Scientist: The target is the peptidase C-terminal archaeal/bacterial domain-containing protein from Acinetobacter.

Target sequence: MRHKKVKYLISAVLITGAVLTSTYSFAQIIEKPVTFKKGSYGTVLKGSFKGYDTVHYTVYAKAGQQLALDLIGKNNLAEVNIFAPGDRPGISEAISRSSVDGGSLEITLNETGTYTIQVYQMRNTARRGQVANYNIDLKIFN

Starting binder: MMTEEEVYDLMDAEEAAYLLARRNGETTLSFGEWLRAKGVYDRLTPEERELFDKARKELPPGED

The two are predicted to dock like this:
């Protein structure tokens, strides 16, 4: 339960020193649960991250609800992917992507459960270690 | 010859185009197959291909 960060590299790096290994630190996954205040269906998600780090917001929703998301990037580096319950960022296909659909997303949610909203930046700025700053207006409603 | 930044920008642009084509039902190819069918690799020098493949193998934040 204390593990909020997932390392992409397994400690099976027993082969070191004699092999050209990645000298970069692990990409960090910062997980943040989202809850709405009583009587509210919207919230603002704010933050920043560096390089290949990502922020994963988890939010419960019911099948048939609408998800509206507006990505308001302070320096326009941040992008979002939305994953259905049970799907994993980096392995599963996202149900919506700001890189394809734009920074103003509206989708109908087809499953009940915990959705993941992954915040990341594109490879070119990520590889240079840039800091992405973002504001996300999130609404989940009927 | 493209710079490393330009090659990475090309990778990001081609991936966005591929994902849109997949969503629109315009292709059933894998990304690699789609790139080859589109002739992307044919337009690159050997050095640019190495950079392009490096960018392709990096797990994009939020992709796959």
């Amino acid at each position: 339960m204390r593990h909020k960060k997932v390392k992409y590299l397994i400690s099976a790096v027993l082969i070191t020193g004699a092999v050209l290994t990645s000298t970069y630190s692990f990409a960090q996954i910062i997980e943040k649960p989202v809850t709405f205040k009583k009587g509210s269906y919207g919230t603002v998600l704010k933050g920043s991250f560096k390089g290949y780090d990502t922020v994963h917001y988890t939010v419960y929703a019911k099948a048939g609800q609408q998800l509206a998301l507006d990505l308001i990037g302070k320096n326009n580096l941040a992008e979002v992917n939305i994953f259905a319950p049970g799907d994993r960022p980096g392995i599963s296909e996202a149900i919506s992507r700001s890189s394809v659909d734009g920074g103003s997303l509206e989708i109908t949610l087809n499953e009940t459960g915990t959705y993941t909203i992954q915040v990341y930046q594109m490879r070119n700025t990520a590889r240079r270690g840039q800091v992405a700053n973002y504001n996300i207006d999130l609404k989940i409603f009927n | 010859m493209m710079t490393e930044e330009e090659v990475y920008d090309l990778m990001d642009a081609e991936e966005a185009a591929y994902l849109l084509a997949r969503r629109n039902g315009e292709t059933t190819l894998s990304f690699g197959e789609w790139l080859r069918a589109k002739g992307v690799y044919d337009r690159l020098t050997p050095e640019e291909r190495e950079l392009f493949d490096k960018a392709r193998k990096e797990l994009p934040p939020g992709e796959d």

The structures and binding effects discussed here, however plausible, are computed rather than measured.

Does E5D/R56Y strengthen the binder's hold on the target? Its Glu5 in helix 1 and Arg56 in helix 3 have no assignable contacts, since the starting design lacks a reliable pose.

Colleague: Yes, predicted binding strengthens, and this candidate becomes the incumbent. Asp5 forms a backbone hydrogen bond to target Asn124 and salt bridges with target Arg127 and Arg128, while Tyr56 makes no lasting contact. An acid plausibly suits that basic patch, but either mutation could be responsible.

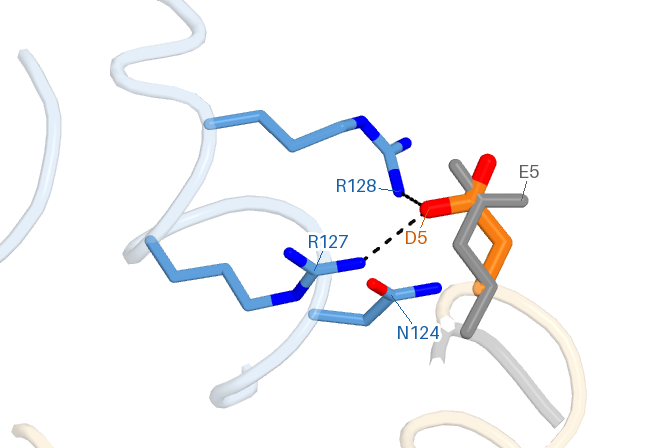
E5D beside target Asn124, Arg127 and Arg128, with the old side chain gray, the new one orange and target residues blue. These views use one predicted model apiece and draw its polar contacts as dashes; some don't hold up in repeat predictions, and the text doesn't count them.

Scientist: Is E4N/A55G a favourable change? Glu4 in helix 1 packs and pairs with target Arg127, and the backbone of Ala55 in helix 3 hydrogen-bonds to target Arg123.

Colleague: No, it is predicted to be very unfavourable, with no reliable pose. Asparagine removes the charge and glycine may loosen the helix, so both could contribute.

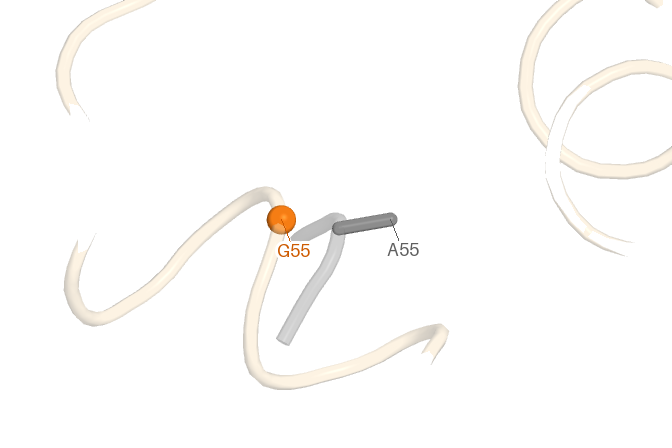
A55G, with the candidate laid onto the incumbent's pose.

Scientist: I'm worried A16K/E63F might wreck binding. Should I be? Ala16 in helix 1 grazes target Ser99 and Val100, and Glu63 in the tail loop brushes target Asn81, Arg97 and Tyr120.

Colleague: No, binding is expected to improve, and both mutations are kept. Lys16 rests against target Ser99 and Met122, Phe63 only skims target Gly90 and Arg97, and binder Leu20 stops packing against target Val100. Lysine's longer reach may help, though its effect isn't isolated.

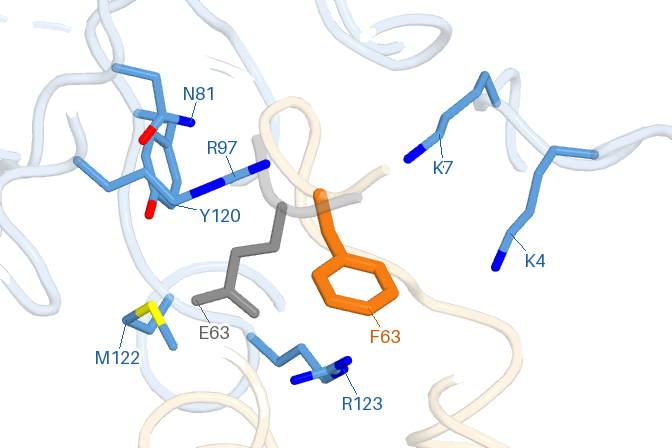
E63F with nearby target residues, including Asn81, Arg97 and Tyr120.

Scientist: What does K38Q/L59M/G62D do to complex formation? Lys38 in helix 2 has no regular partner. In the tail, Leu59 grazes target Val6, Lys7 and Tyr8, and Gly62's backbone hydrogen-bonds to target Asn81 and Arg97.

Colleague: Complex formation is predicted to be favoured, making this the incumbent. In a shifted pose, Met59 packs against target Tyr52 and Arg123, its backbone bonding to the latter. Asp62 pairs with target Arg97 and contacts target Phe83, Gly90 and Ile91, while Gln38 stays unengaged. Binder Leu19 gains target Val100, although binder Pro60 and Pro61 lose packing. A flexible hydrophobic side chain and a complementary charge may together seat the tail better.

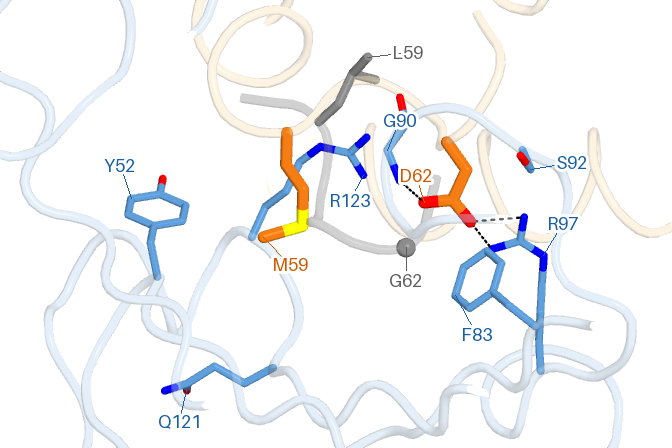
G62D and L59M near target Tyr52, Phe83, Arg97 and Arg123, with the old binder laid onto the new pose.

Scientist: Does L20I/F63K tighten the hold? Leu20 in helix 1 now sits against target Val100, and Phe63 against target Ser92 and Glu93.

Colleague: No, predicted binding weakens. Ile20 hardly reaches target Val100, Lys63 lies against target Gly90, and binder Glu58 loses its packing with target Tyr52. Poorer packing at both mutated sites is a likely cause.

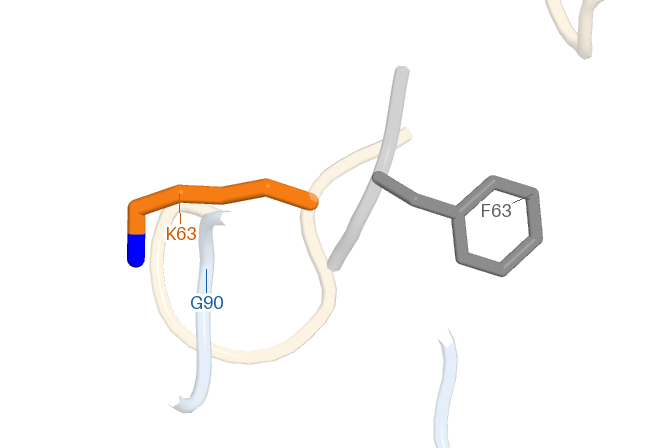
F63K near target Gly90, with the old binder laid onto the new pose.

Scientist: Could you say whether G32S/K57R is favourable? Neither Gly32 in helix 2 nor Lys57 in helix 3 consistently touches the target.

Colleague: Yes, it is computed to be favourable, and both carry forward. Neither new residue engages the target, so direct contacts don't explain the gain. Elsewhere, binder Asp5 and Phe63 gain packing against target Asn124 and Arg97 respectively, while hydrogen bonds to the backbone of target Asn124 and Ile91 disappear.

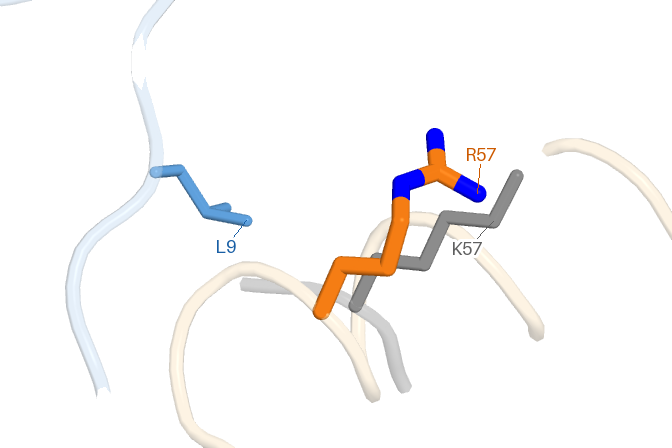
K57R near target Leu9.

Scientist: Should I worry about M11G/R36E/R57K? Met11 in helix 1 leans on target Arg123, while Arg36 in helix 2 and Arg57 have no stable target partner.

Colleague: Yes, binding is predicted to worsen greatly. None of the new residues engages the target, the pose moves, and binder Asp12 loses its bond to the backbone of target Arg123. Glycine probably costs both packing and helix stability, though the other mutations may matter too.

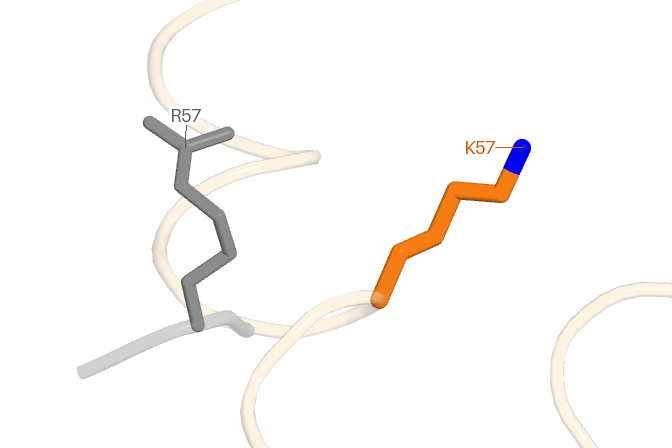
R57K, with the old binder laid onto the new pose.

Scientist: Predict the effect of R23L/A55R/E58D on complex formation. Arg23 in helix 1 pairs with target Asp101, Ala55's backbone bonds to target Arg123, and Glu58 in helix 3 packs and hydrogen-bonds with target Tyr52.

Colleague: It is predicted to be strongly disfavoured, and no dependable pose emerges. Leucine cannot form the salt bridge, aspartate has less reach, and Arg55 may crowd or repel target Arg123.

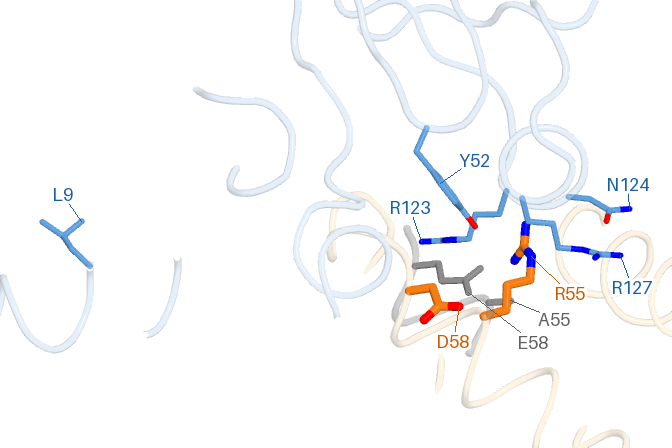
E58D and A55R near target Tyr52, Arg123 and Arg127.

Scientist: Does D5K/E58L strengthen binding? Asp5 engages target Asn124, Arg127 and Arg128, and Glu58 holds target Tyr52.

Colleague: No, predicted binding stays roughly where it was, so the incumbent stands. Lys5 still packs against target Asn124 and Leu58 against target Tyr52, but the salt bridges and hydrogen bonds at those positions go. Packing may matter more there than charge, unless the mutations offset each other.

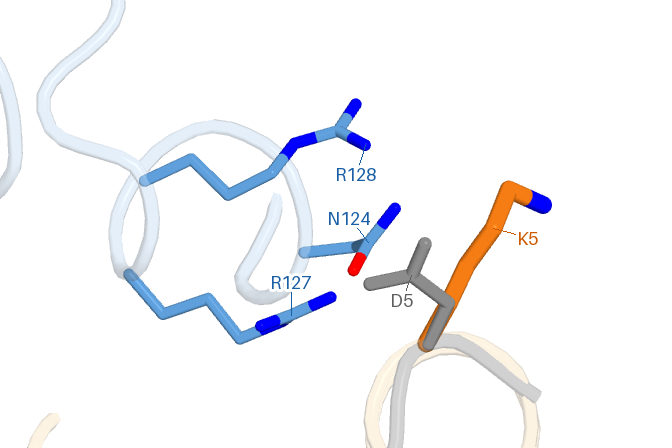
D5K beside target Asn124, Arg127 and Arg128.

Scientist: Is R57Y/F63Y favourable? Arg57 makes no lasting contact, and Phe63 lies against target Glu93 and Arg97.

Colleague: No, the prediction is unfavourable. Tyr57 stays unengaged and Tyr63 keeps the same partners, so the contacts leave this decline unexplained.

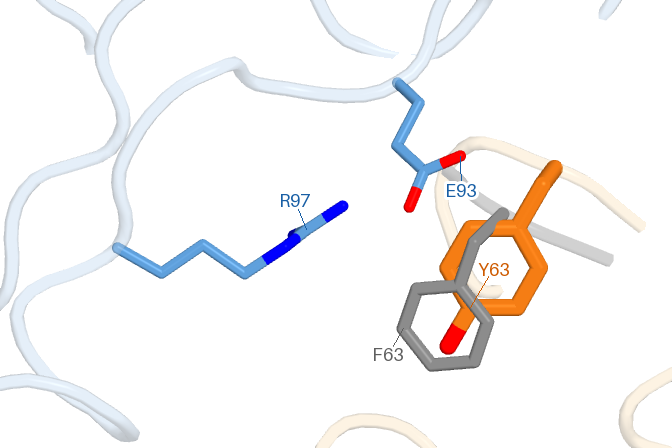
F63Y beside target Glu93 and Arg97.

Scientist: Might P60E/F63H wreck binding? Pro60 in the tail meets target Lys7 through packing and a backbone hydrogen bond, and Phe63 covers target Glu93 and Arg97.

Colleague: Yes, binding is expected to fall sharply. Glu60 leaves target Lys7 and merely brushes target Arg123. His63 hydrogen-bonds to target Glu93 but gives up target Arg97. Proline's rigidity and phenylalanine's broad face may help position the tail.

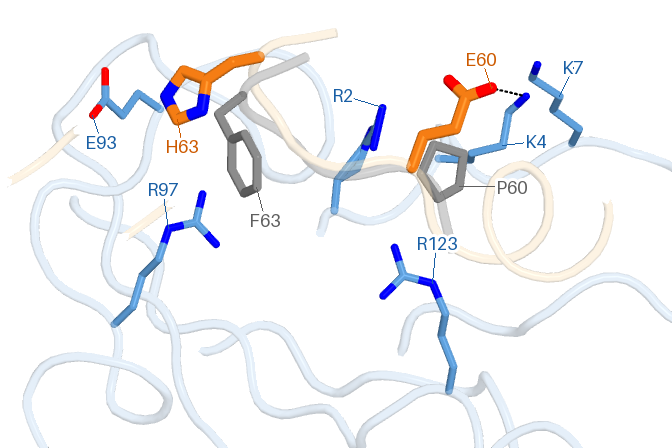
P60E and F63H near target Lys7, Glu93, Arg97 and Arg123.

Scientist: How does D9S/M59Y affect complex formation? Asp9 in helix 1 packs and hydrogen-bonds with target Asn124, and Met59 sits against target Tyr52 and Arg123.

Colleague: The complex is predicted to be heavily disfavoured. Ser9 keeps the hydrogen bond without the packing. Tyr59 adds target Tyr120, but binder Asp5 loses target Asn124, and binder Glu58 stops packing against target Tyr52. The bulky ring may displace its neighbours, or serine may be too small.

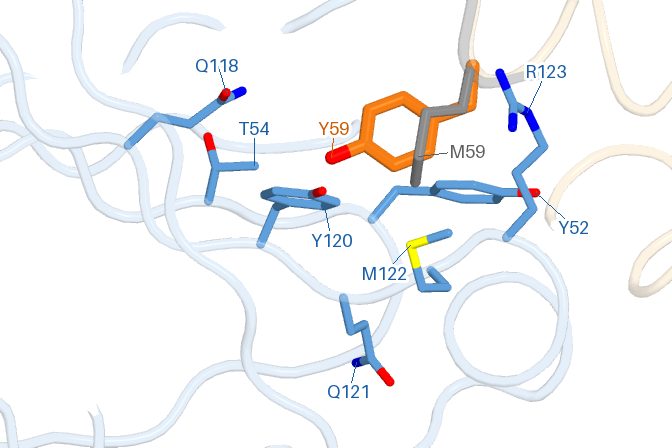
M59Y among target residues including Tyr52, Tyr120 and Arg123.

Scientist: Does L20E/A55G give a firmer hold? Leu20 touches target Val100, and Ala55's backbone bonds to target Arg123.

Colleague: No, modelled binding is much weaker. Both contacts survive, but binder Asp5 and Asp9 lose packing against target Asn124. A carboxylate probably suits valine poorly, and glycine may again destabilise helix 3.

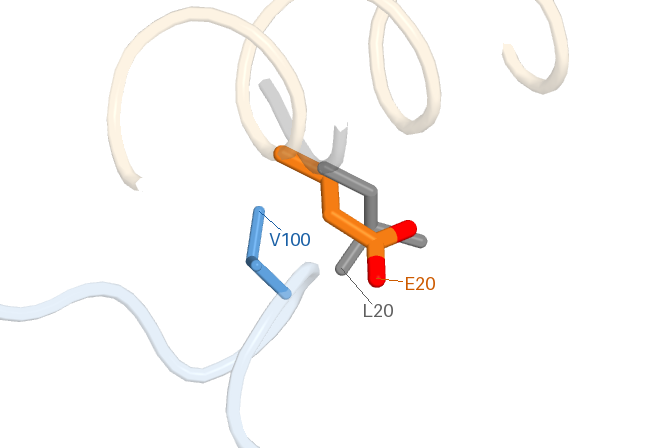
L20E beside target Val100.

Scientist: Would Y8K/M59F be favourable? Tyr8 in helix 1 spans target Arg123, Asn124 and Arg127, while Met59 meets target Tyr52 and Arg123.

Colleague: No, it is computed to be very unfavourable, and the binder can't be placed reliably. Lysine replaces an aromatic surface with a positive charge beside the target's arginines, which may repel it. Phe59 could also contribute.

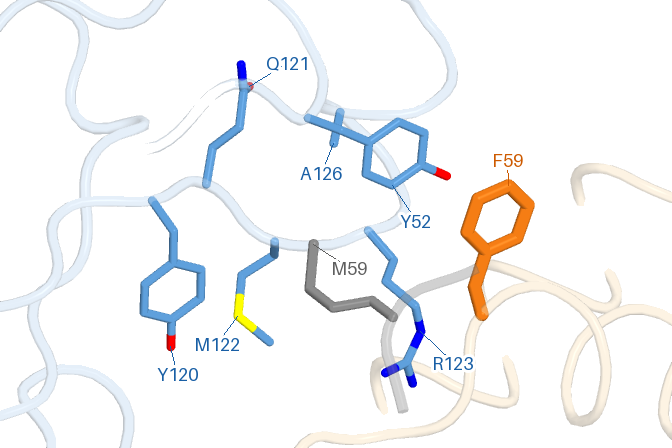
M59F near target Tyr52, Tyr120 and Arg123.

Scientist: Should L10Y/M59F concern me? Leu10 in helix 1 has no regular target contact, and Met59 has the same partners as before.

Colleague: Yes, binding is predicted to worsen, though less than with Y8K/M59F. Tyr10 stays unengaged. Phe59 keeps methionine's partners and adds target Tyr120, while binder Asp5 and Phe63 lose some packing. This suggests that rings fit position 59 less well, and that Y8K does harm of its own.

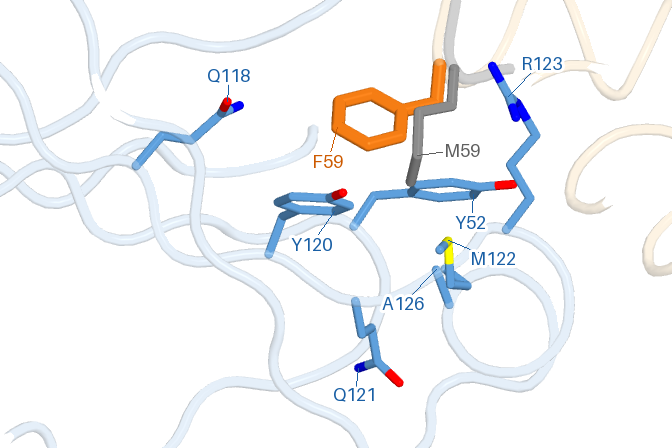
M59F with target residues including Tyr52, Gln118, Tyr120 and Arg123.

Scientist: What do you predict for the complex with L20N/P60I? Leu20 rests on target Val100 and Pro60 on target Lys7.

Colleague: Its formation is predicted to be strongly disfavoured. Asn20 scarcely meets target Val100, and Ile60 trades target Lys7 for a glancing contact with target Arg123. Asparagine is probably too short and polar, and a hydrophobic side chain may be no substitute for proline's shape.

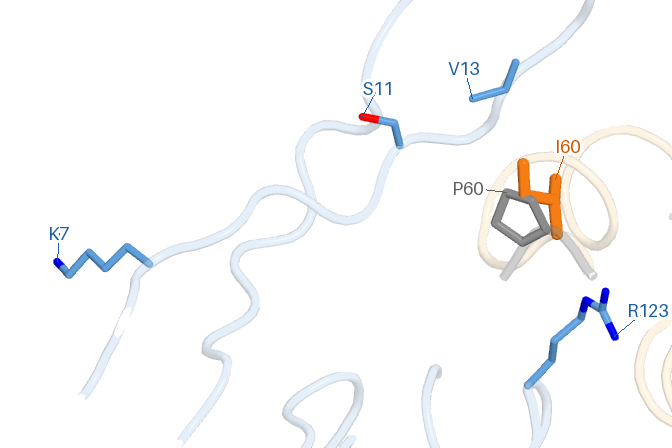
P60I near target Lys7, Ser11, Val13 and Arg123.

Scientist: Does D12W/L20S strengthen binding? Asp12 in helix 1 packs against target Met122 and Arg123, pairing with that arginine's charge and bonding to its backbone. Leu20 contacts target Val100.

Colleague: No, predicted binding is far weaker, with no trustworthy pose. Tryptophan removes the charge and may not fit, while serine offers little hydrophobic surface.

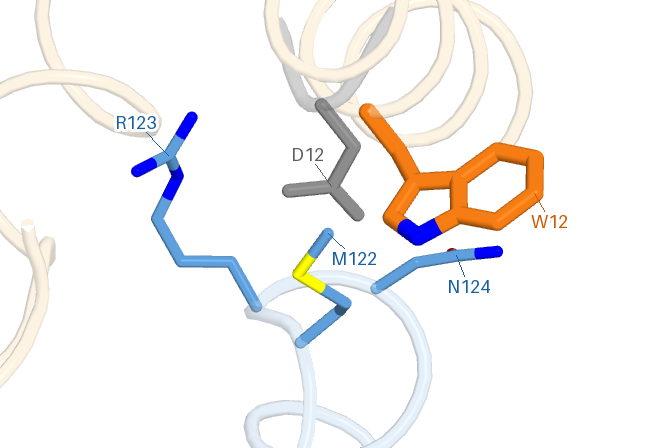
D12W beside target Met122, Arg123 and Asn124.

Scientist: Is Y8W/R23M/E58Y a favourable change? Tyr8 lies across target Arg123, Asn124 and Arg127, Arg23 pairs with target Asp101, and Glu58 bonds to target Tyr52.

Colleague: No, the prediction is markedly unfavourable. The pose moves, although Trp8 keeps the same partners. Met23 packs against target Val100, and Tyr58 against target Tyr52 and Arg127. The lost salt bridge and larger rings may outweigh that new packing.

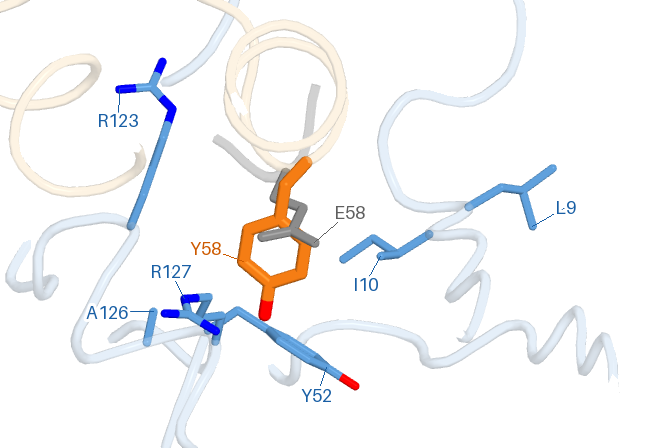
E58Y near target Tyr52, Arg123 and Arg127.

Scientist: I'm uneasy about P61D/D64Q. Should I be? Both tail residues, Pro61 and Asp64, hydrogen-bond through their backbones to target Lys5.

Colleague: Yes, binding is predicted to worsen greatly. Asp61 only grazes target Gly90, Gln64 has no steady partner, and the shifted pose costs binder Leu20 its packing against target Val100. Removing proline and the terminal acidic side chain may unseat the tail.

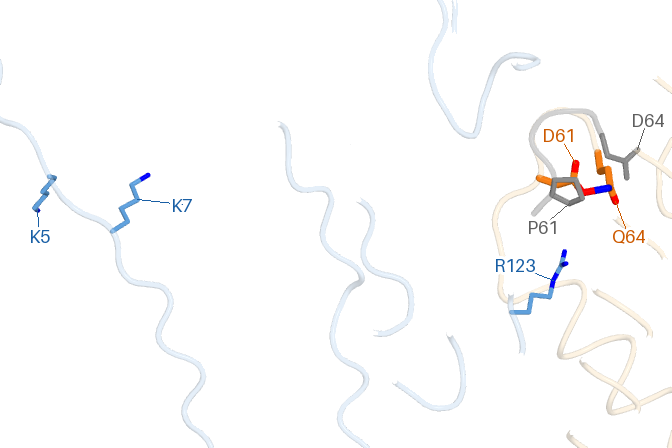
P61D and D64Q near target Lys5, Lys7 and Arg123.

Scientist: Which design comes out best?

Colleague: The incumbent carrying E5D/A16K/G32S/K38Q/R56Y/K57R/L59M/G62D/E63F. It is predicted to bind far better than the start, with a confidently modelled interface.

Final binder: MMTEDEVYDLMDAEEKAYLLARRNGETTLSFSEWLRAQGVYDRLTPEERELFDKAYREMPPDFD

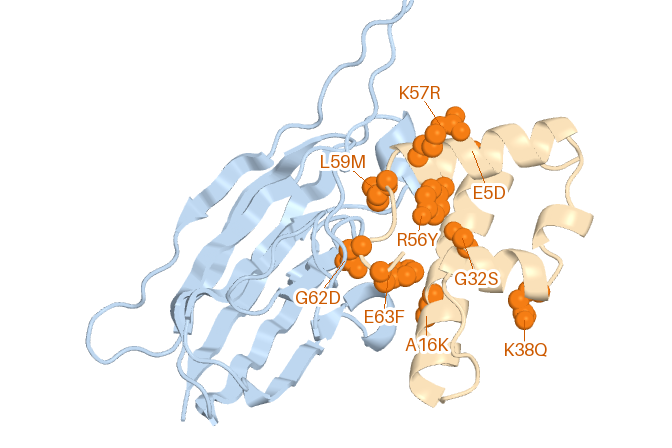
The final complex, with the target pale blue, the binder pale orange and side chains that differ from the start as orange spheres.

Scientist: What does this target want from a binder?

Colleague: The predictions favour surrounding target Arg123, Asn124 and Arg127 with acids and packing surfaces. The binder supplies Glu4, Asp9, Asp12 and Glu15, alongside aromatic Tyr8 and flexible Met11. Further along helix 1, Leu19 and Leu20 cover target Val100, while binder Arg22 and Arg23 pair with target Glu93 and Asp101.

At the binder's other end, they favour small, helix-forming Ala55, and Met59 against target Tyr52 and Arg123. Binder Pro60, Pro61 and Asp64 present their backbones to target Lys7 and Lys5, while the binder's acidic Asp62 and aromatic Phe63 meet target Arg97 and Glu93.

Binder positions 5 and 58 appear to tolerate losing their acids. The predictions argue against glycine at 11 or 55, rings at 59, polar residues at 20, and replacing the tail prolines or the charges at 4, 12 and 23. Because every candidate combines mutations, each of these preferences remains an inference.